The target is a PadR family transcriptional regulator from the Bacteroidota/Chlorobiota group.

Target sequence: MITRSLATATLRPMVLALLDGRPEYGYQIIARIRKLSGGEIDWTTGTLYPFLHGLENEGLVESFWQAAESAPRRKYYRLTPAGERALEAERTQWQQVHAMLAPLFAGGR

The binder is a nanobody, numbered sequentially along its chain rather than by an antibody scheme.

Starting sequence: QVQLQESGGGLVQAGGSLRLSCAVSGIIFRNAFLYWYRQAPGKQRELVAIIDVSGDTDYADSAKGRFTISRDNTKNTVYLQMDNLKPEDTAVYYCNAEDVDGQYWGQGTQVTVSS

Modelled complex:
């Protein structure tokens, strides 16, 4: 199990990445995170929605209400252009962290 | 067991006001989206109002400017304040809660607006 500090640090890149390519609603985001982590990360709406609100205030995501054909009206989120740039920056930073740590973990060679 | 119990309905004259309440138990209320729907006799159930976990709201066109949805997370209760009521607002009003596991419905409360 990863530490709370590291889990918190992964929220931003994870959420931005899950919104890449199409809008999602919050319950779907929670379900996808749980599936991706094999159940190890089971974030509540009490964690996710304040974080989404923060991203919206930063201009990285935007929300809108939309009904699906046979589903209730739900609040969806999508990346703004600034959010797309922020996602790319997050991807680069985590790639750099991996590049730095992986050779050290492979036996201290 | 999830339970939703509406209250506050009744008979009111046109132009009057009512406040509906819905007490929710059996789920983590602060993590749920809350909805009000209504159904008039012989008509399909229609959305009235939504409030999300952060308190952000949305309304059907028929409710905008007259109805206000609100929530109290300390009492696990969602409200619908209905002002300037019209005879066409006569319906059974249902509360609905949605969390990651599904949707849950109350039994409804009758609102009747006389002219």

The site on the target spans helix residues Y27, I30, A31, R34, T45, Y49 and H53, strand residues W65, R74 and K75, and loop residues P72 and R73. Every structure and every gain, loss or tie below is computed, not measured. Each mutant edits the baseline, the best nanobody so far, and is compared with it.

Problem: What does D52->M do in CDR2?

Solution: It is predicted to be severely damaging. D52 forms a salt bridge with target K75, while the mutant has no reliable pose. A longer, uncharged side chain may fit poorly beside that lysine.

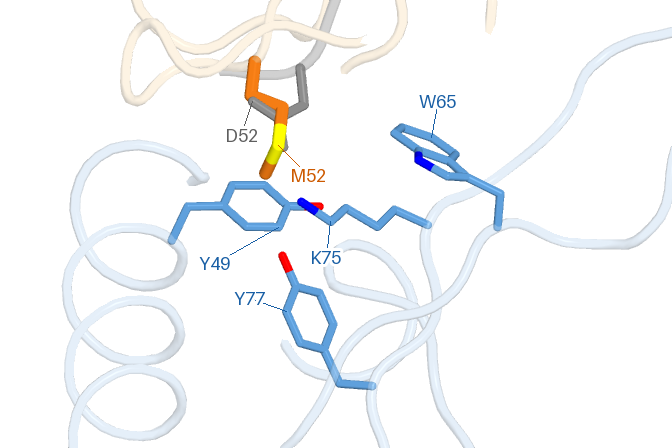
D52->M near target Y49, W65, K75 and Y77, with the old side chain gray, the new one orange and target residues blue. In every panel, a dashed line is a polar contact in that particular model; the description keeps to bonds found in a majority of the models.

Problem: How do N31->D in CDR1 and D58->N in CDR2 fare together?

Solution: The pair scores above the baseline and is carried forward. D31 keeps the hydrogen bonds to target Y27, T45 and G46 and adds packing against T45. N58 still rests on target W65, with a hydrogen bond replacing the salt bridge to R73. Both edits preserve shape while moving charge, and neither can be credited alone.

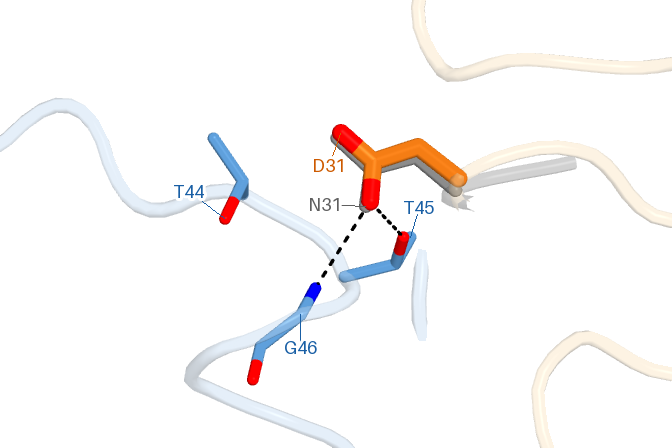
N31->D beside target T44, T45 and G46.

Problem: What follows from D31->Q, V53->H and E98->I, one in each CDR?

Solution: The mutant scores far below the baseline. No dependable pose emerges. D31's hydrogen bond to target T45, V53's packing on T45 and Y49, and E98's salt bridge to R74 are all at stake, so the cause is unresolved.

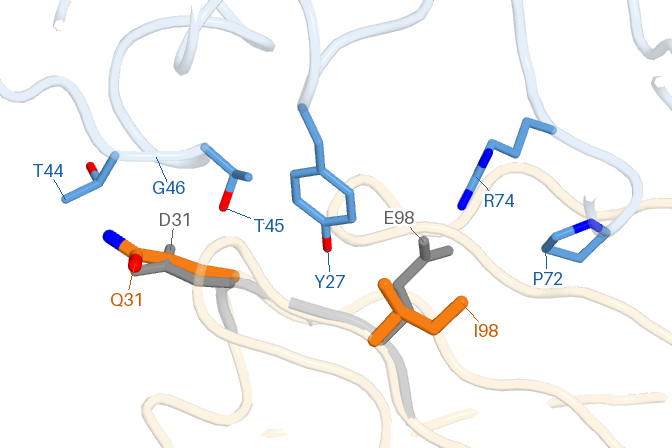
D31->Q and E98->I overlaid on the baseline's pose, near target Y27, T45 and R74.

Problem: What about I50->V and Y59->R in CDR2, with V100->I in CDR3?

Solution: The set is predicted to be advantageous and becomes the baseline. The larger I100 reaches target I30 as well as Y27, plausibly improving nonpolar cover. V50 keeps target W65 but leaves R73, and R59 loses the backbone hydrogen bond to R73. Binder D52 and D56 gain contacts with W65, and binder Q103 with target P72. Individual contributions remain unknown.

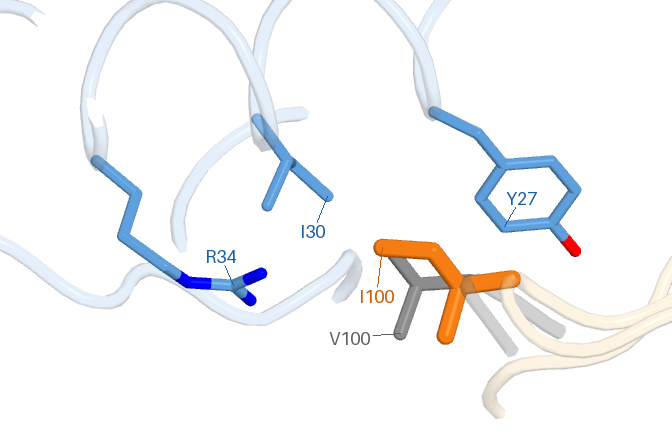
V100->I with target Y27, I30 and R34.

Problem: What is the effect of F33->Q in CDR1?

Solution: This mutant scores above the baseline and replaces it. F33 lies against target Y27, Y49, W65 and K75. Q33 instead hydrogen-bonds to the backbone of target R73 and, through its own backbone, to Y27. Satisfying an exposed backbone group may be worth more here than aromatic packing. The gain comes despite binder D52 losing its salt bridge to K75, and D56 its hydrogen bond to W65.

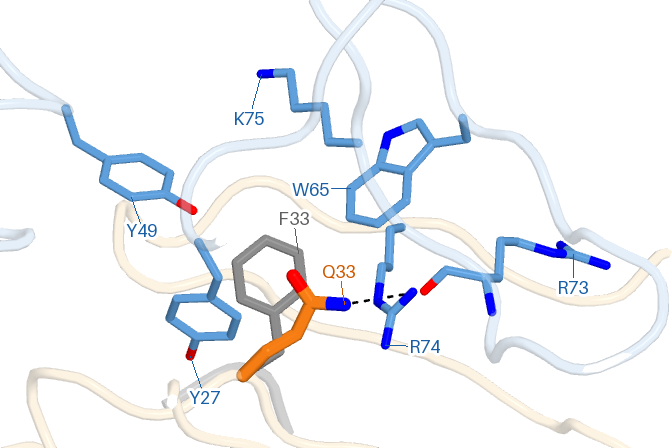
F33->Q among target Y27, Y49, W65, R73 and K75.

Problem: How does CDR2 take S54->R with N58->M?

Solution: The prediction is severe damage. S54 only grazes target Y49 and H53, whereas N58 contacts W65 and R73. The mutant cannot be placed with confidence. Arginine may crowd the site, or methionine may cost the hydrogen bond to R73.

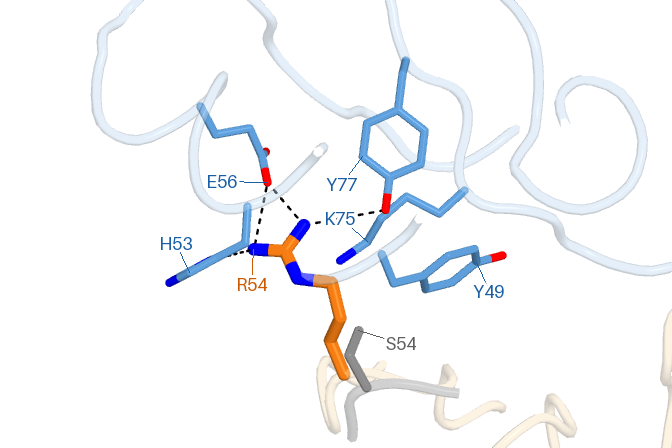
S54->R near target Y49, H53 and K75.

Problem: What does V53->T do in CDR2?

Solution: It scores below the baseline. Threonine keeps valine's packing on target T45 and Y49 and adds a hydrogen bond to T45. Binder D52 regains target K75, but I100 loses I30. The spot seems to prefer a nonpolar side chain even when a polar one finds a partner.

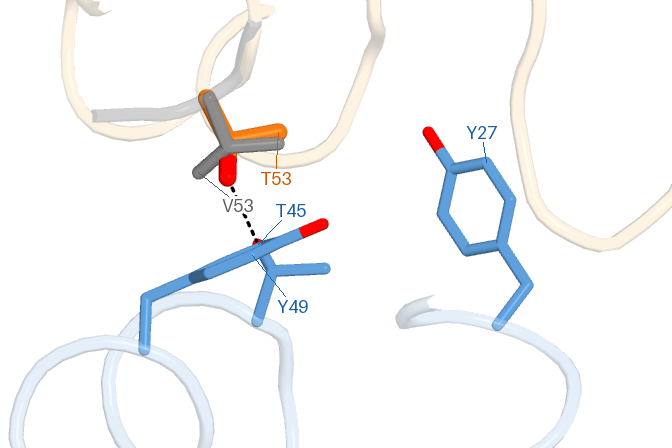
V53->T with target Y27, T45 and Y49.

Problem: And V53->D at the same position?

Solution: Aspartate is predicted to be severely damaging. It keeps valine's contact with target Y49 but loses T45, and new contacts from binder D52, D56 and N58 do not compensate. Placing a charge against this patch probably costs even more than placing a hydroxyl there.

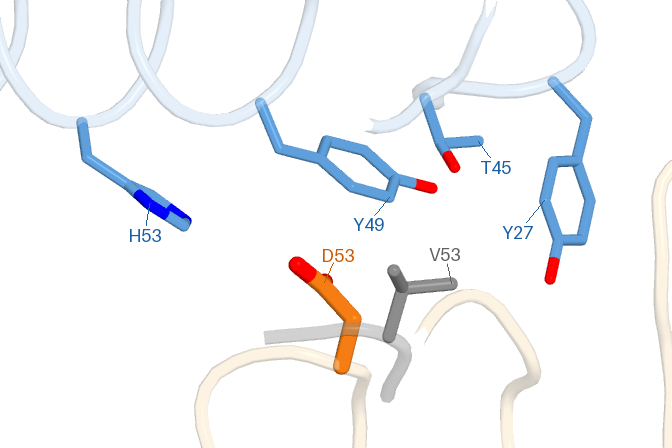
V53->D with target Y27, T45, Y49 and H53.

Problem: How do D31->Y in CDR1 and N58->D in CDR2 compare with the baseline?

Solution: Together they score below it. Y31 keeps the backbone hydrogen bond to target Y27 but trades bonding and packing at T45 for packing on T44. D58 restores the salt bridge to target R73, and binder Q103 leaves P72. Losing T45 may matter, though neither edit is isolated.

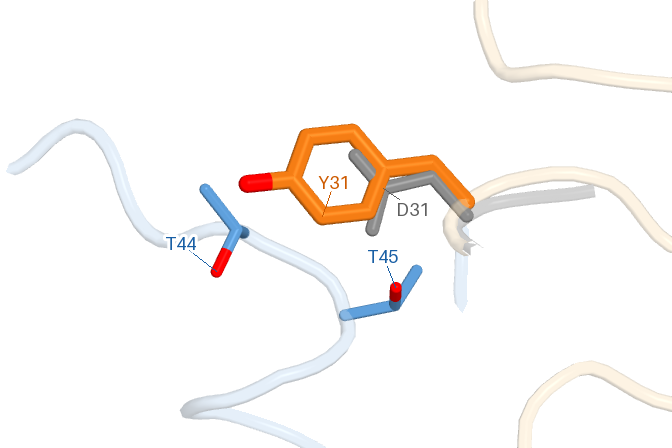
D31->Y beside target T44 and T45.

Problem: What happens with Q33->K in CDR1 and V50->N in CDR2?

Solution: Heavy damage is predicted. The mutant lacks a trustworthy pose. Lysine would replace Q33's amide with a positive charge near target R73 and R74, while asparagine would make V50's contact with target W65 polar. Either could be responsible.

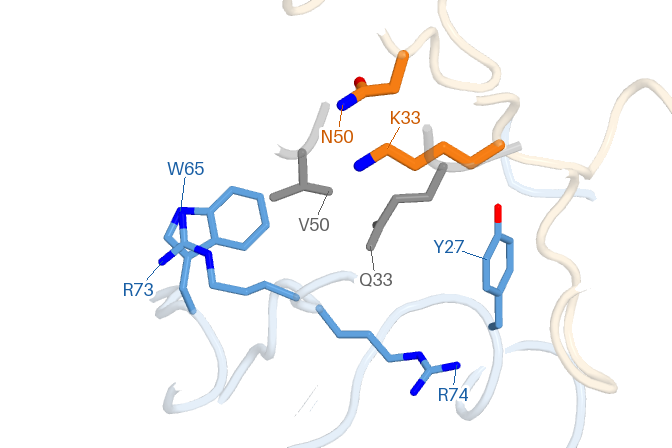
Q33->K and V50->N near target Y27, W65, R73 and R74.

Problem: What results from Q33->Y in CDR1 with T57->F in CDR2?

Solution: The mutant scores below the baseline. Y33 packs against target Y27, W65 and R74 and hydrogen-bonds to Y49 and the K75 backbone, but gives up Q33's bonds to Y27 and R73. Position 57 only brushes target W65 either way. This fits a preference for glutamine over a ring, though F57 may contribute.

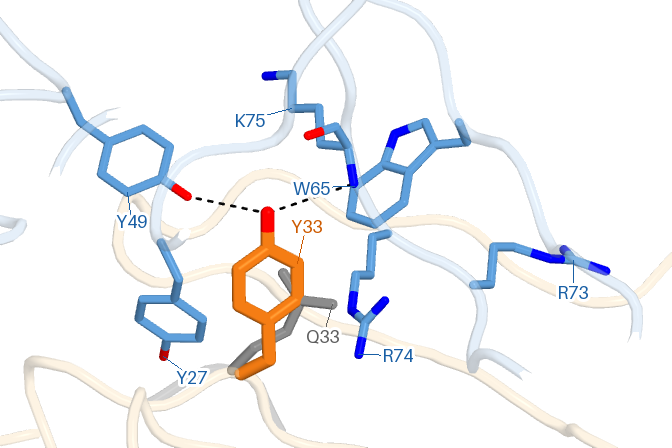
Q33->Y among target Y27, Y49, W65, R73, R74 and K75.

Problem: What does A32->Y do in CDR1?

Solution: It scores far below the baseline. Both residues scarcely meet target Y27, while binder N58 gains packing on target R73 and Q103 leaves P72. These small shifts do not explain the drop; the ring may disturb CDR1 itself.

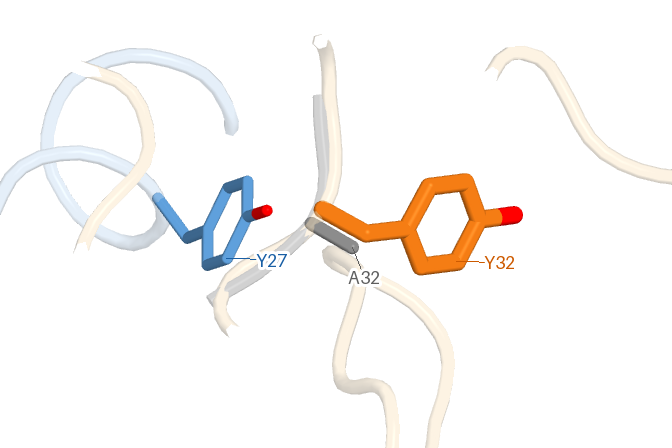
A32->Y near target Y27.

Problem: How does D31->Y in CDR1 fare with S54->R and T57->S in CDR2?

Solution: The trio is predicted to be severely damaging. No credible pose is found. D31 normally bonds to target T45, while S54 and T57 are peripheral. Y31 and R54 each appear in an earlier losing mutant, but never alone.

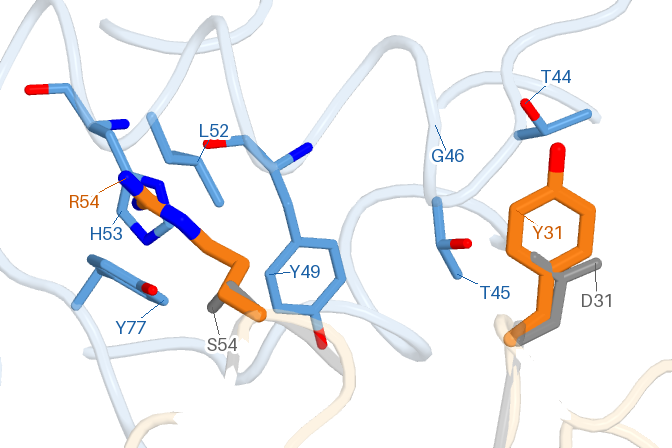
D31->Y and S54->R overlaid on the baseline's pose, near target T44, T45, Y49 and H53.

Problem: What do V50->W and S54->N do in CDR2?

Solution: They score far below the baseline. The pose becomes uncertain. V50 already touches target W65, so tryptophan may be too large, although a role for N54 near target Y49 and H53 cannot be excluded.

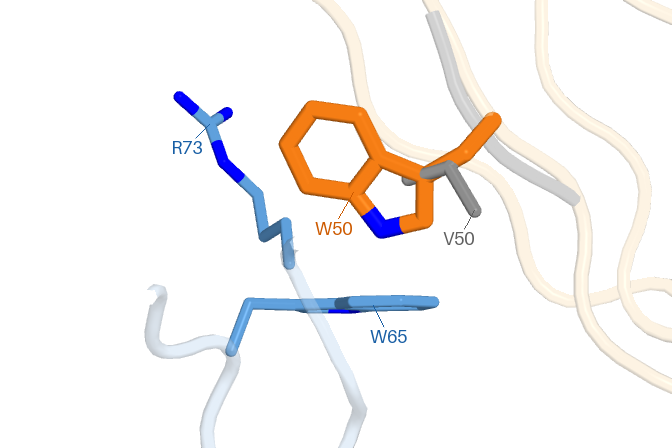
V50->W overlaid on the baseline's pose, beside target W65 and R73.

Problem: What is the effect of R59->L in CDR2?

Solution: It is predicted to be tolerated, scoring about level, and the baseline stays. Both side chains hardly reach target R73, and binder Q103 loses P72. The charge at 59 appears to matter little.

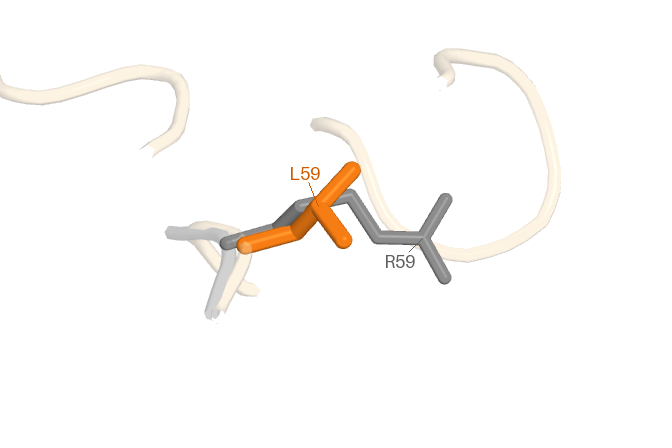
R59->L, with no target residue close enough to draw.

Problem: What comes of V53->Y and D56->V in CDR2, with E98->L in CDR3?

Solution: This mutant falls far below the baseline in score. It has no convincing pose. The edits remove the acids that pair with target K75 and R74 and enlarge the residue against T45 and Y49, so blame cannot be divided.

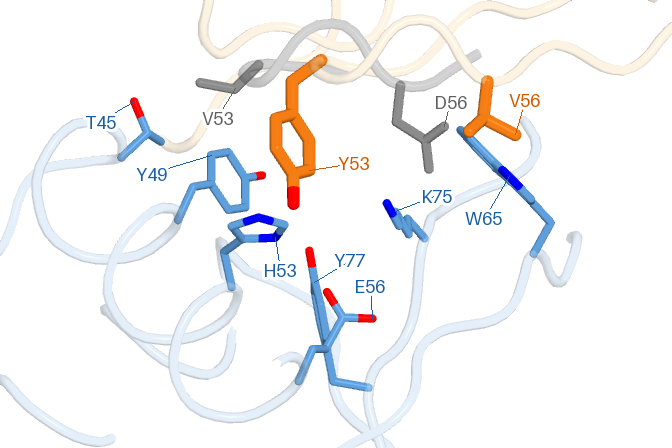
V53->Y and D56->V near target T45, Y49, W65 and K75.

Problem: How do D52->E and N58->G fare in CDR2?

Solution: They are predicted to be severely damaging. D52 and N58 both lie against target W65, N58 also bonds to R73, and the mutant's placement is unreliable. Glutamate, like methionine, may be too long at 52, while glycine removes the side chain at 58 altogether.

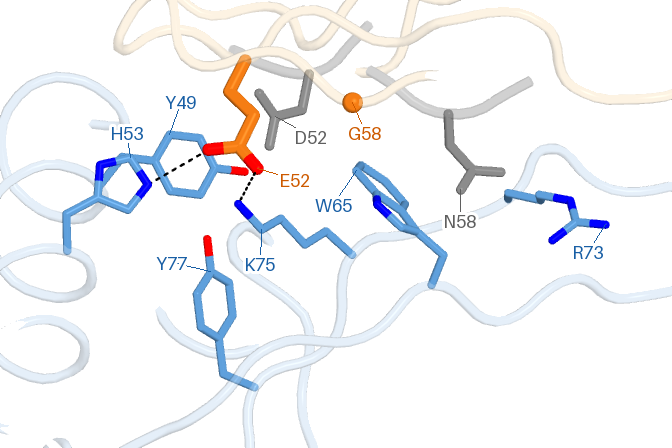
D52->E and N58->G near target Y49, W65, R73 and K75.

Problem: What does A32->I do in CDR1?

Solution: The edit is predicted to be tolerated, with no clear gain, and is not kept. Like alanine, isoleucine only skims target Y27, and binder Q103 loses P72. Position 32 apparently accepts some added bulk, though not tyrosine's ring.

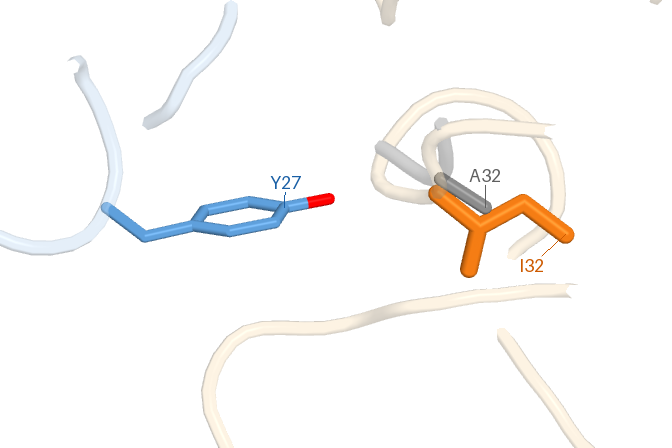
A32->I near target Y27.

The best design overall carries N31->D, F33->Q, I50->V, D58->N, Y59->R and V100->I. It scores far above the start, and its predicted interface is moderately confident.

Final sequence: QVQLQESGGGLVQAGGSLRLSCAVSGIIFRDAQLYWYRQAPGKQRELVAVIDVSGDTNRADSAKGRFTISRDNTKNTVYLQMDNLKPEDTAVYYCNAEDIDGQYWGQGTQVTVSS

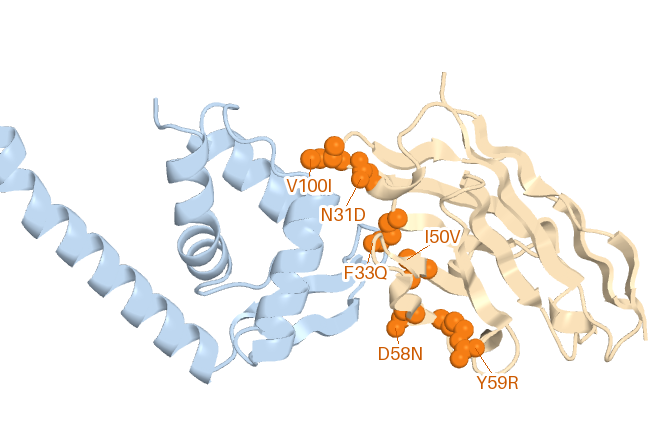
The final complex, with the target pale blue, the binder pale orange and side chains that differ from the start as orange spheres.

The predictions favor a binder that joins short polar contacts to compact nonpolar ones. In CDR1, they favor a small hydrogen-bonding residue at 31 for target T45, and glutamine at 33, which joins binder Y35 in bonding to the target R73 backbone. Valine at 53 suits target T45 and Y49. Binder V50, D52 and N58 cover target W65, L47 rests on R73, and I100 covers Y27 and I30. The acids D56 and E98 pair with target K75 and R74, although their value is never tested alone.

The clearest things to avoid are polarity or charge at binder position 53, methionine at 52 and tyrosine at 32. Evidence from combined edits also cautions against bulk at 31, 50 and 54, and against lysine or tyrosine at 33. Extra contacts alone do not ensure better predicted binding at this site.